The target is an HMA domain-containing protein from a marine metagenome.

Target sequence: MNQILYVFLLFSIAGCGIPETFLGSSNPNIYTEKIDLPTVQCSACQQTITEGLKELEGVQTTYVNLNEEKVLVKYDKTRITLGDLKQTIGKLGYQAGDAPADEEAYNNLPGCCKLPEDR

Starting nanobody binder (both chains are numbered sequentially): QVQLVESGGGLVQVGGSLRLSCVVSGSISSLNTMGWYRQAPGKRREMVADITTGGDADYAGSVKGRFTISRDNAKKTSYLQMNNVKPEDTGVYYCRLFSGTNYWGQGTQVTVSS

Predicted structure:
Amino acid sequence: MNQILYVFLLFSIAGCGIPETFLGSSNPNIYTEKIDLPTVQCSACQQTITEGLKELEGVQTTYVNLNEEKVLVKYDKTRITLGDLKQTIGKLGYQAGDAPADEEAYNNLPGCCKLPEDR
Amino acid sequence: QVQLVESGGGLVQVGGSLRLSCVVSGSISSLNTMGWYRQAPGKRREMVADITTGGDADYAGSVKGRFTISRDNAKKTSYLQMNNVKPEDTGVYYCRLFSGTNYWGQGTQVTVSS
């Protein structure tokens, strides 16, 4: 008597309720913006900014270019604004365009992420 | 708990001026975006203006040059100065705060009449 193993993995992924999702990366409301990152220093900065922005509702793609000191962000302008992106970068401890960084967050960055005069 | 309360809405003549205020209460991060959105009958809600904690402002093309957003960080208040208003500016104006998530006021009616 061979039991056929019926793997019914009912993952009760406790999904938070029905997510509010907008369909369509071809949505005409998708914008790409280039934001100056004048205080970005190293690859750790790049990773922190990329991960922080990707968690936001409405952000599709992020790319930090360390040589240009800029981040390229593809986002849904009906869900998030350029100001929201800049303030989020500031809360991570980085200046975004003319928007200042949170001072406490900046001070808590690793040394390689701080400006040379602050190391 | 974060709450947003709008004031200053009402009736205004074409070409006139109106000033909206939004006061935020509750505990929020100092770095945030305050903004104003509006919704006309039968239309989708649209962004009018927003402003960062540091004062970096952005505007919808339809209001640029006529509306000015500002904020007082100590009072946790944003202001929308509406000048040279047009009939298409009629709608419910909603205060918005973004700090990782969205917070909305209840809305204030602005009606532009001739």

All structures and binding effects described here are computed, not measured.

## Step 1: S30D

Problem: Binder S30, in CDR1, grazes target D102. What would you expect from S30D?

Solution: Expect weaker binding. D30 makes no lasting contact, although binder L31 gains a backbone hydrogen bond to target K91. A negative charge may be unwelcome so near the target's aspartate. The starting design remains the parent, the best design so far.

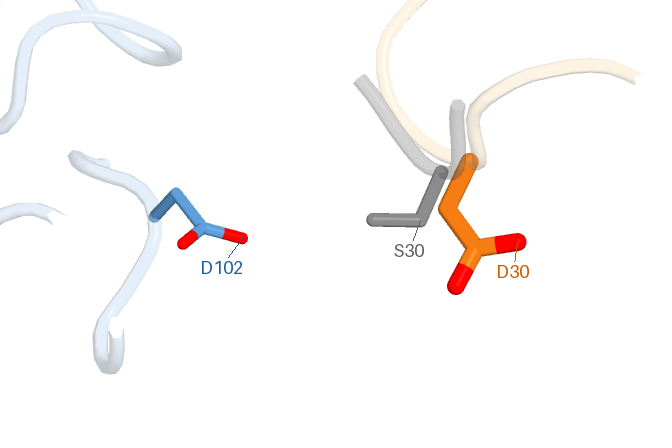
S30D near target D102, with the old side chain gray, the new one orange and target residues blue. Here and below, any dashes link polar atoms that lie close in one sampled model; the text goes by what most predictions agree on, which may be fewer bonds.

## Step 2: D58E

Problem: Binder D58, in CDR2, has no consistent contact with the target. Describe the change in predicted affinity from D58E.

Solution: Predicted affinity rises. E58 brushes target T81, L82 and G83. The extra methylene probably brings the carboxylate within reach of the start of the target helix, where a negative charge is often favorable. D58E joins the parent.

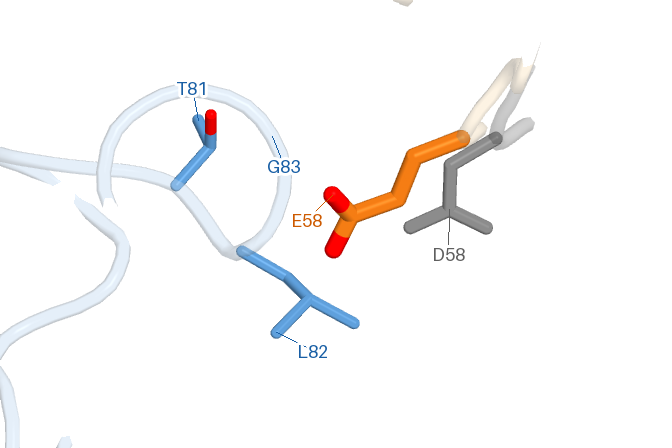
D58E with target T81, L82 and G83.

## Step 3: T33S/T52K

Problem: Binder T33, in CDR1, hydrogen-bonds to the backbone of target G83 and D84 and to the D84 side chain. Binder T52, in CDR2, rests against target G83 and Q87. Would T33S/T52K be a gain or a loss?

Solution: A large predicted loss. S33 keeps only the side-chain bond to D84, while K52 retains the old packing. Binder L31 and N32 also lose contacts, and new ones elsewhere do not compensate. A loosened CDR1 may be responsible, but the two mutations cannot be judged separately. Both are dropped.

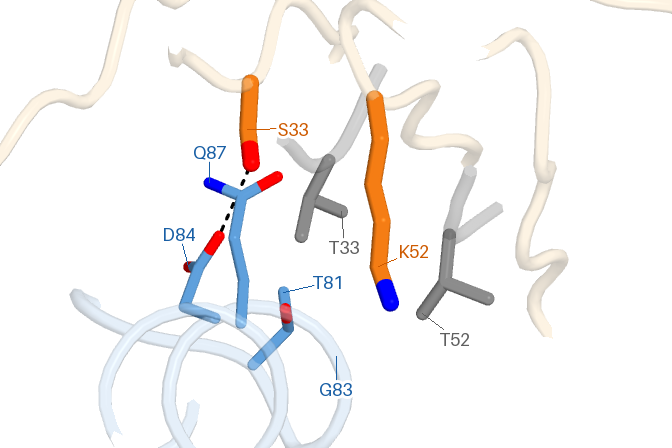
T33S/T52K with target T81, G83, D84 and Q87.

## Step 4: G100R

Problem: Binder G100, in CDR3, lies in light contact with target L56 and K91. Suppose someone swapped in G100R. Would that be an upgrade?

Solution: No, a severe predicted downgrade, and the binder can no longer be placed reliably. Arginine brings bulk and positive charge near the target's lysine, and the loop may also need glycine's flexibility. The parent keeps G100.

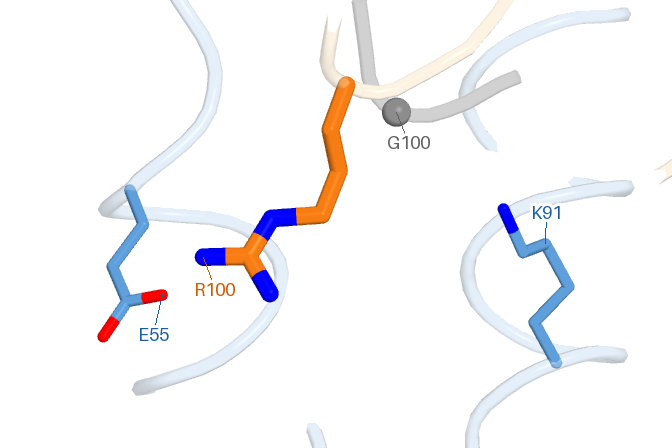
G100R laid onto the parent's pose, with target E55 and K91.

## Step 5: S29H/S99D

Problem: Binder S29, in CDR1, packs against target K91, and binder S99, in CDR3, hydrogen-bonds to it. Is binding impaired by S29H/S99D?

Solution: No, predicted binding is roughly preserved. H29 still lies against K91, and D99 bonds to it through a backbone hydrogen bond. No salt bridge appears, which may be why the added negative charge brings no evident benefit. The parent is unchanged.

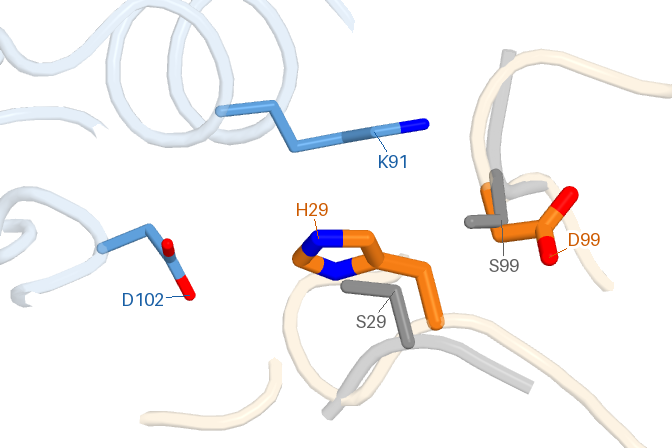
S29H/S99D with target K91 and D102.

## Step 6: T33N

Problem: Binder T33 hydrogen-bonds to target D84 and to the backbone at G83 and D84. What would you expect from T33N?

Solution: Expect much weaker binding. N33 gains a bond to target Q87 but loses the one to the D84 backbone. Binder L31, N32 and T52 each lose a contact too. Together with step 3, this suggests that threonine's compact, branched shape matters as well as its hydrogen bonding. T33 stays.

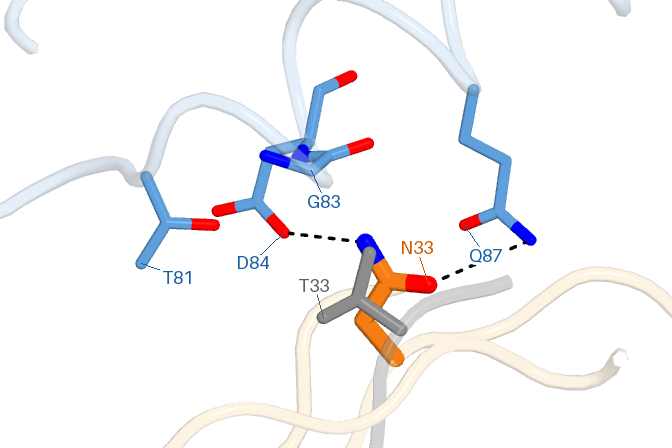
T33N with target T81, G83, D84 and Q87.

## Step 7: E58M

Problem: Binder E58 just reaches target T81, L82 and G83. How does predicted affinity change with E58M?

Solution: It falls sharply, and no dependable binding mode emerges. Methionine has similar reach but no carboxylate. Since the shorter aspartate also does worse than glutamate, this position seems to need both length and an acidic tip. The parent keeps E58.

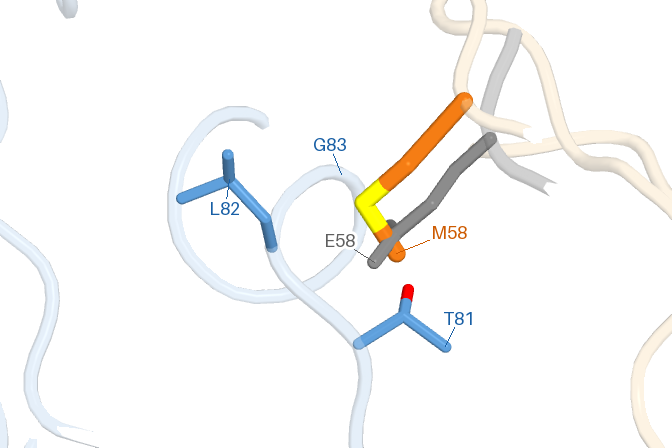
E58M with target T81, L82 and G83.

## Step 8: D50T/R96N

Problem: Binder D50, in CDR2, hydrogen-bonds to and packs against target T81, but sits near the like charge of target D84. Binder R96, in CDR3, forms a salt bridge with D84. Is D50T/R96N a gain or a loss?

Solution: A heavy predicted loss, with the binder's position left uncertain. Any relief from repulsion is probably outweighed by giving up the salt bridge, the T81 contact or both. Neither mutation is kept.

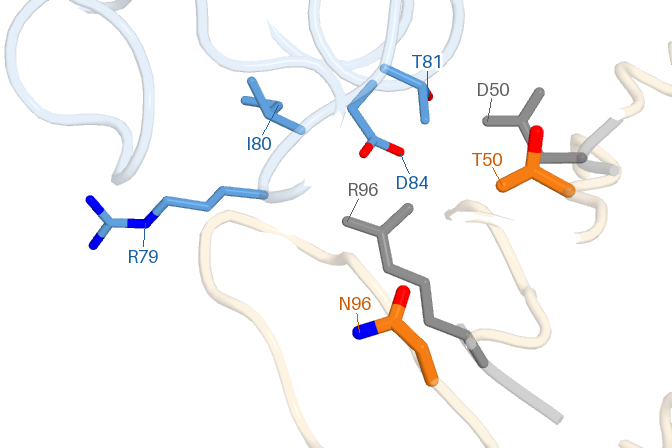
D50T/R96N with target R79, I80, T81 and D84.

## Step 9: T52Q

Problem: Binder T52 sits against target G83 and Q87. Would swapping in T52Q be an upgrade?

Solution: Yes, a predicted upgrade. Q52 keeps both contacts and extends to target K86, while binder E58 gains a hydrogen bond to the target's G83 backbone. A longer, neutral polar side chain likely covers more of the helix without adding positive charge beside K86, as the lysine in step 3 would. T52Q is carried forward.

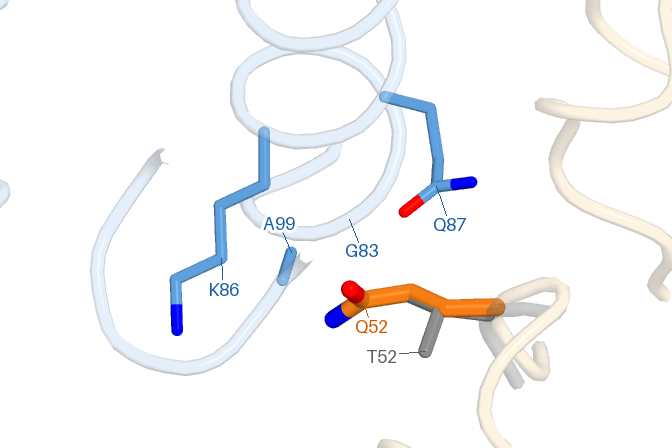
T52Q with target G83, K86, Q87 and A99.

## Step 10: D50W

Problem: Binder D50 contacts target T81 through packing and a hydrogen bond, close to the acidic target D84. Is binding impaired by D50W?

Solution: Yes, predicted binding is badly impaired, and the model finds no convincing complex. Tryptophan removes the like charge, but it cannot reproduce aspartate's hydrogen bonding and may be too large. Step 8 also fits a need for aspartate here. D50 stays.

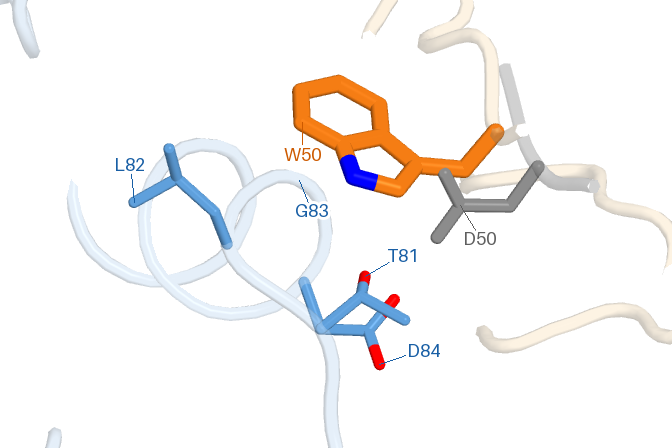
D50W with target T81, L82, G83 and D84.

## Step 11: F98N

Problem: Binder F98, in CDR3, lies against target D84. What would you expect from F98N?

Solution: Expect far weaker binding, with no trustworthy placement on the target. Although D84 is charged, a small polar neighbor is no substitute for the ring. Phenylalanine probably fills space and shields the surrounding polar contacts from water. The parent keeps F98.

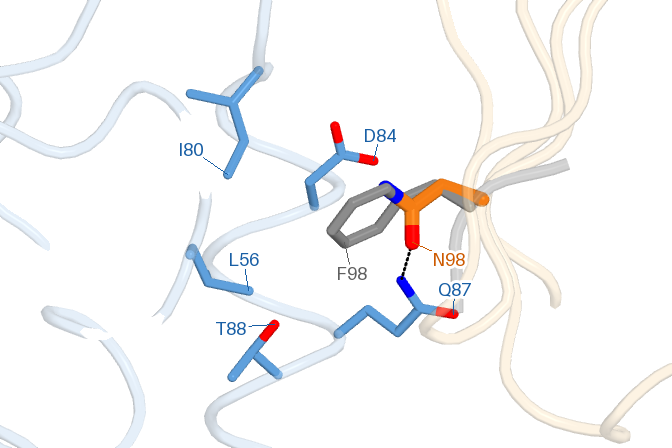
F98N with target L56, I80, D84, Q87 and T88.

## Step 12: L31I/F98W

Problem: Binder L31, in CDR1, packs against target G90, K91 and D102, and binder F98 against target D84. Describe the change in predicted affinity from L31I/F98W.

Solution: Predicted affinity falls steeply, and the binder shifts position. W98 reaches target L56 as well as D84, but I31 makes no steady contact and binder T33 loses both bonds to the target backbone. Isoleucine's different branching or tryptophan's extra bulk could be displacing the loops. Both mutations are discarded.

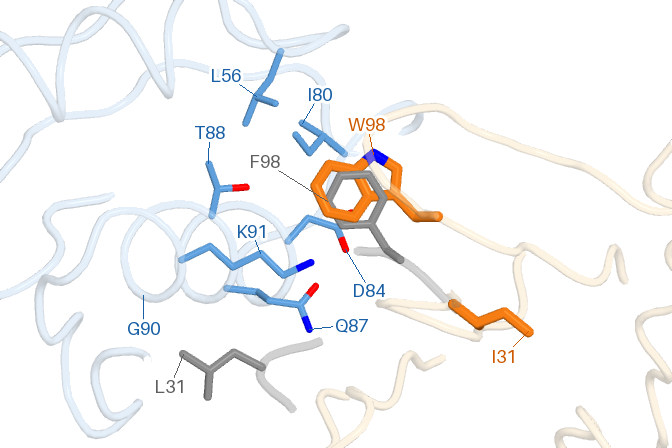
L31I/F98W with target L56, I80, D84, Q87, T88, G90 and K91.

## Step 13: S30N

Problem: In the current parent, binder S30 makes no persistent target contact. Would S30N be a gain or a loss?

Solution: Neither one, by prediction. N30 does not engage the target either. Asparagine is about the size of aspartate, so its tolerance suggests that charge is the trouble in step 1. The parent retains S30.

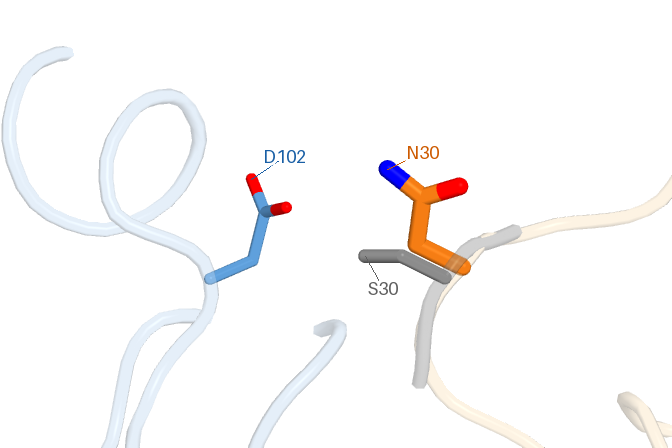
S30N near target D102.

## Step 14: L31S

Problem: Binder L31 nestles against target G90, K91 and D102. Suppose someone swapped in L31S. Would that be an upgrade?

Solution: No, a major predicted downgrade. S31 makes a backbone hydrogen bond to K91 but loses the packing. Binder T33 trades its bonds to the target backbone for one to Q87, and binder Q52 loses contact with target K86. Leucine's nonpolar bulk and shape seem to hold CDR1 in place, consistent with step 12. L31 stays.

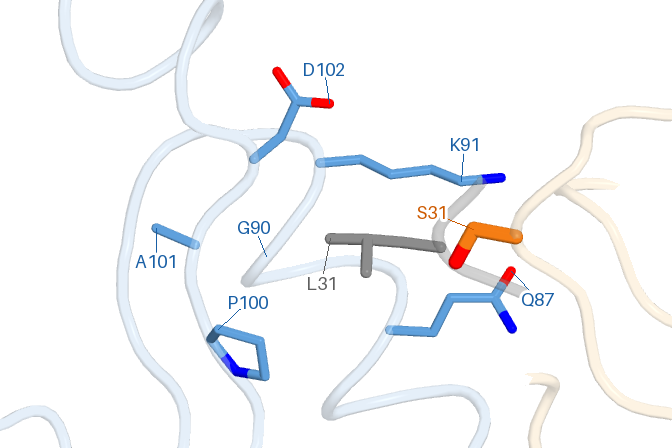
L31S with target Q87, G90, K91, P100, A101 and D102.

## Step 15: S99Q/N102S

Problem: In CDR3, binder S99 hydrogen-bonds to target K91, and binder N102 skims target R79. Is binding impaired by S99Q/N102S?

Solution: Not at all; predicted binding is enhanced. Q99 makes a backbone hydrogen bond to K91, and S102 has no stable contact. In CDR1, binder S30 now hydrogen-bonds to target D102, and binder L31 adds packing against target Q87. The benefit may therefore be indirect, and neither mutation can be credited alone. Both enter the parent.

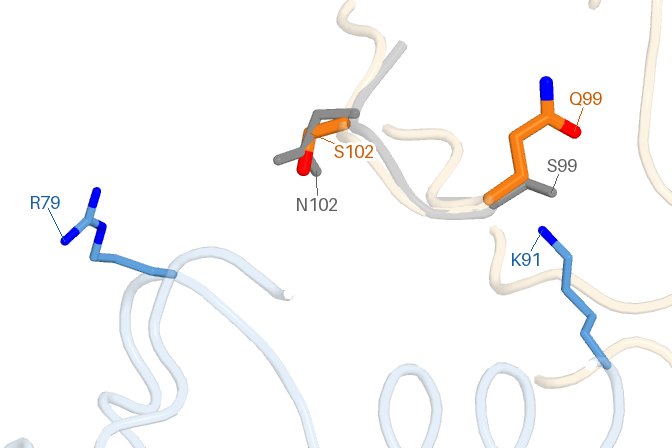
S99Q/N102S with target R79 and K91.

## Step 16: R96G/F98W

Problem: Binder R96 pairs with target D84 in a salt bridge, and binder F98 now packs against target I80 and D84. What would you expect from R96G/F98W?

Solution: Expect much weaker binding, without a well-defined complex. Glycine cannot form the salt bridge, and tryptophan may crowd the site. Each position also features in an earlier pair that loses heavily, but neither R96G nor F98W is tested alone. The parent stands.

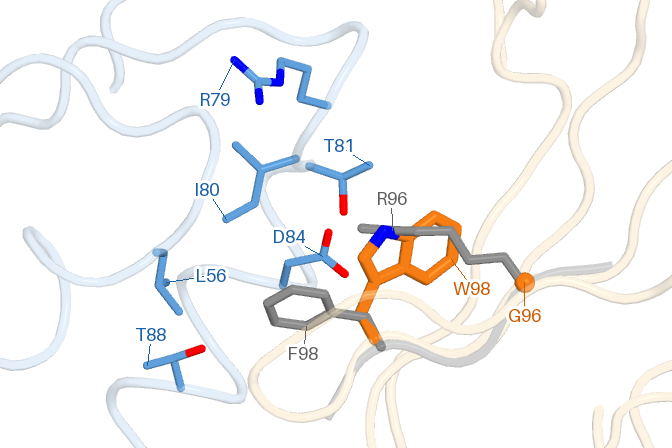
R96G/F98W laid onto the parent's pose, with target L56, R79, I80, T81, D84 and T88.

## Step 17: S30K

Problem: Binder S30 now hydrogen-bonds to target D102. How does predicted affinity respond to S30K?

Solution: It drops a long way. Despite its opposite charge, K30 forms no lasting contact with D102, and binder T33 loses its bond to the target's D84 backbone. With aspartate also unfavorable and asparagine tolerated, this position seems to suit a small, neutral polar residue. S30 is retained.

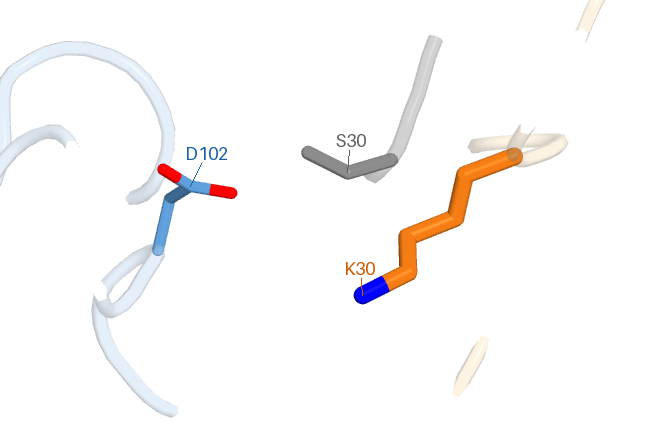
S30K near target D102.

## Step 18: L31D

Problem: Binder L31 packs against target Q87, G90, K91 and D102. Would L31D be a gain or a loss?

Solution: A large predicted loss, and the model cannot settle on a placement. Aspartate could in principle pair with K91, but it removes nonpolar surface and brings a like charge near D102. As with serine, the missing leucine packing is the likely cost. The mutation is dropped.

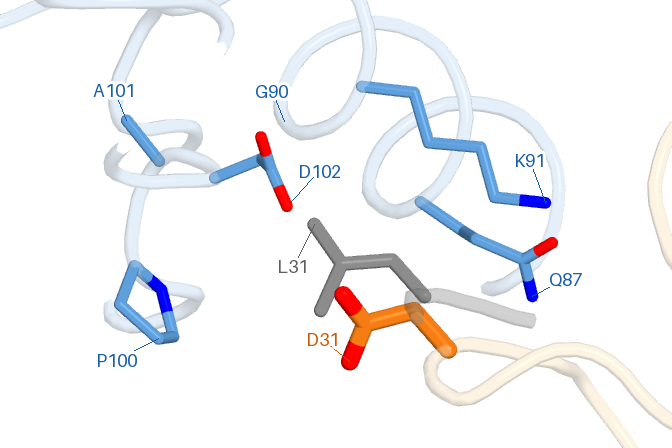
L31D with target Q87, G90, K91, P100, A101 and D102.

## The resulting design

The best design comes from step 15 and carries T52Q/D58E/S99Q/N102S. It is predicted to bind far better than the starting nanobody, with a confidently modelled interface.

Final sequence: QVQLVESGGGLVQVGGSLRLSCVVSGSISSLNTMGWYRQAPGKRREMVADIQTGGDAEYAGSVKGRFTISRDNAKKTSYLQMNNVKPEDTGVYYCRLFQGTSYWGQGTQVTVSS

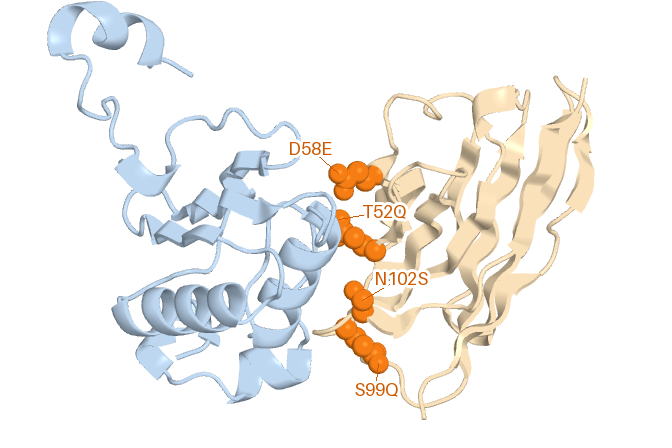
The whole final complex, with the target pale blue, the binder pale orange and the side chains that differ from the start as orange spheres.

## What this target wants

The predictions favor a binder that grips the target helix from G83 to K91, along with the loop residues I80, T81 and D102. Target D84 is central: binder T33 hydrogen-bonds to it, R96 supplies a positive partner and F98 covers it with an aromatic ring. Beside it, binder D50 holds target T81. Target Q87 takes hydrogen bonds from binder N32, Q52 and T53, while binder L31 provides nonpolar packing from Q87 across G90 and K91 to D102.

Around this core, the predictions favor longer polar side chains in the binder's CDR2, namely glutamine at 52 and glutamate at 58. They also favor Q99 with S102, as a pair, a small neutral residue at 30, and glycine over arginine at 100.

They argue against charge at binder position 30, polar replacements for L31 or F98, bulk at 50 and a nonpolar residue at 58. Even conservative changes at L31 or T33 appear in designs that fare much worse. A nearby opposite charge or an extra hydrogen bond is not enough to justify a mutation, especially when it disturbs the way CDR1 sits on the helix.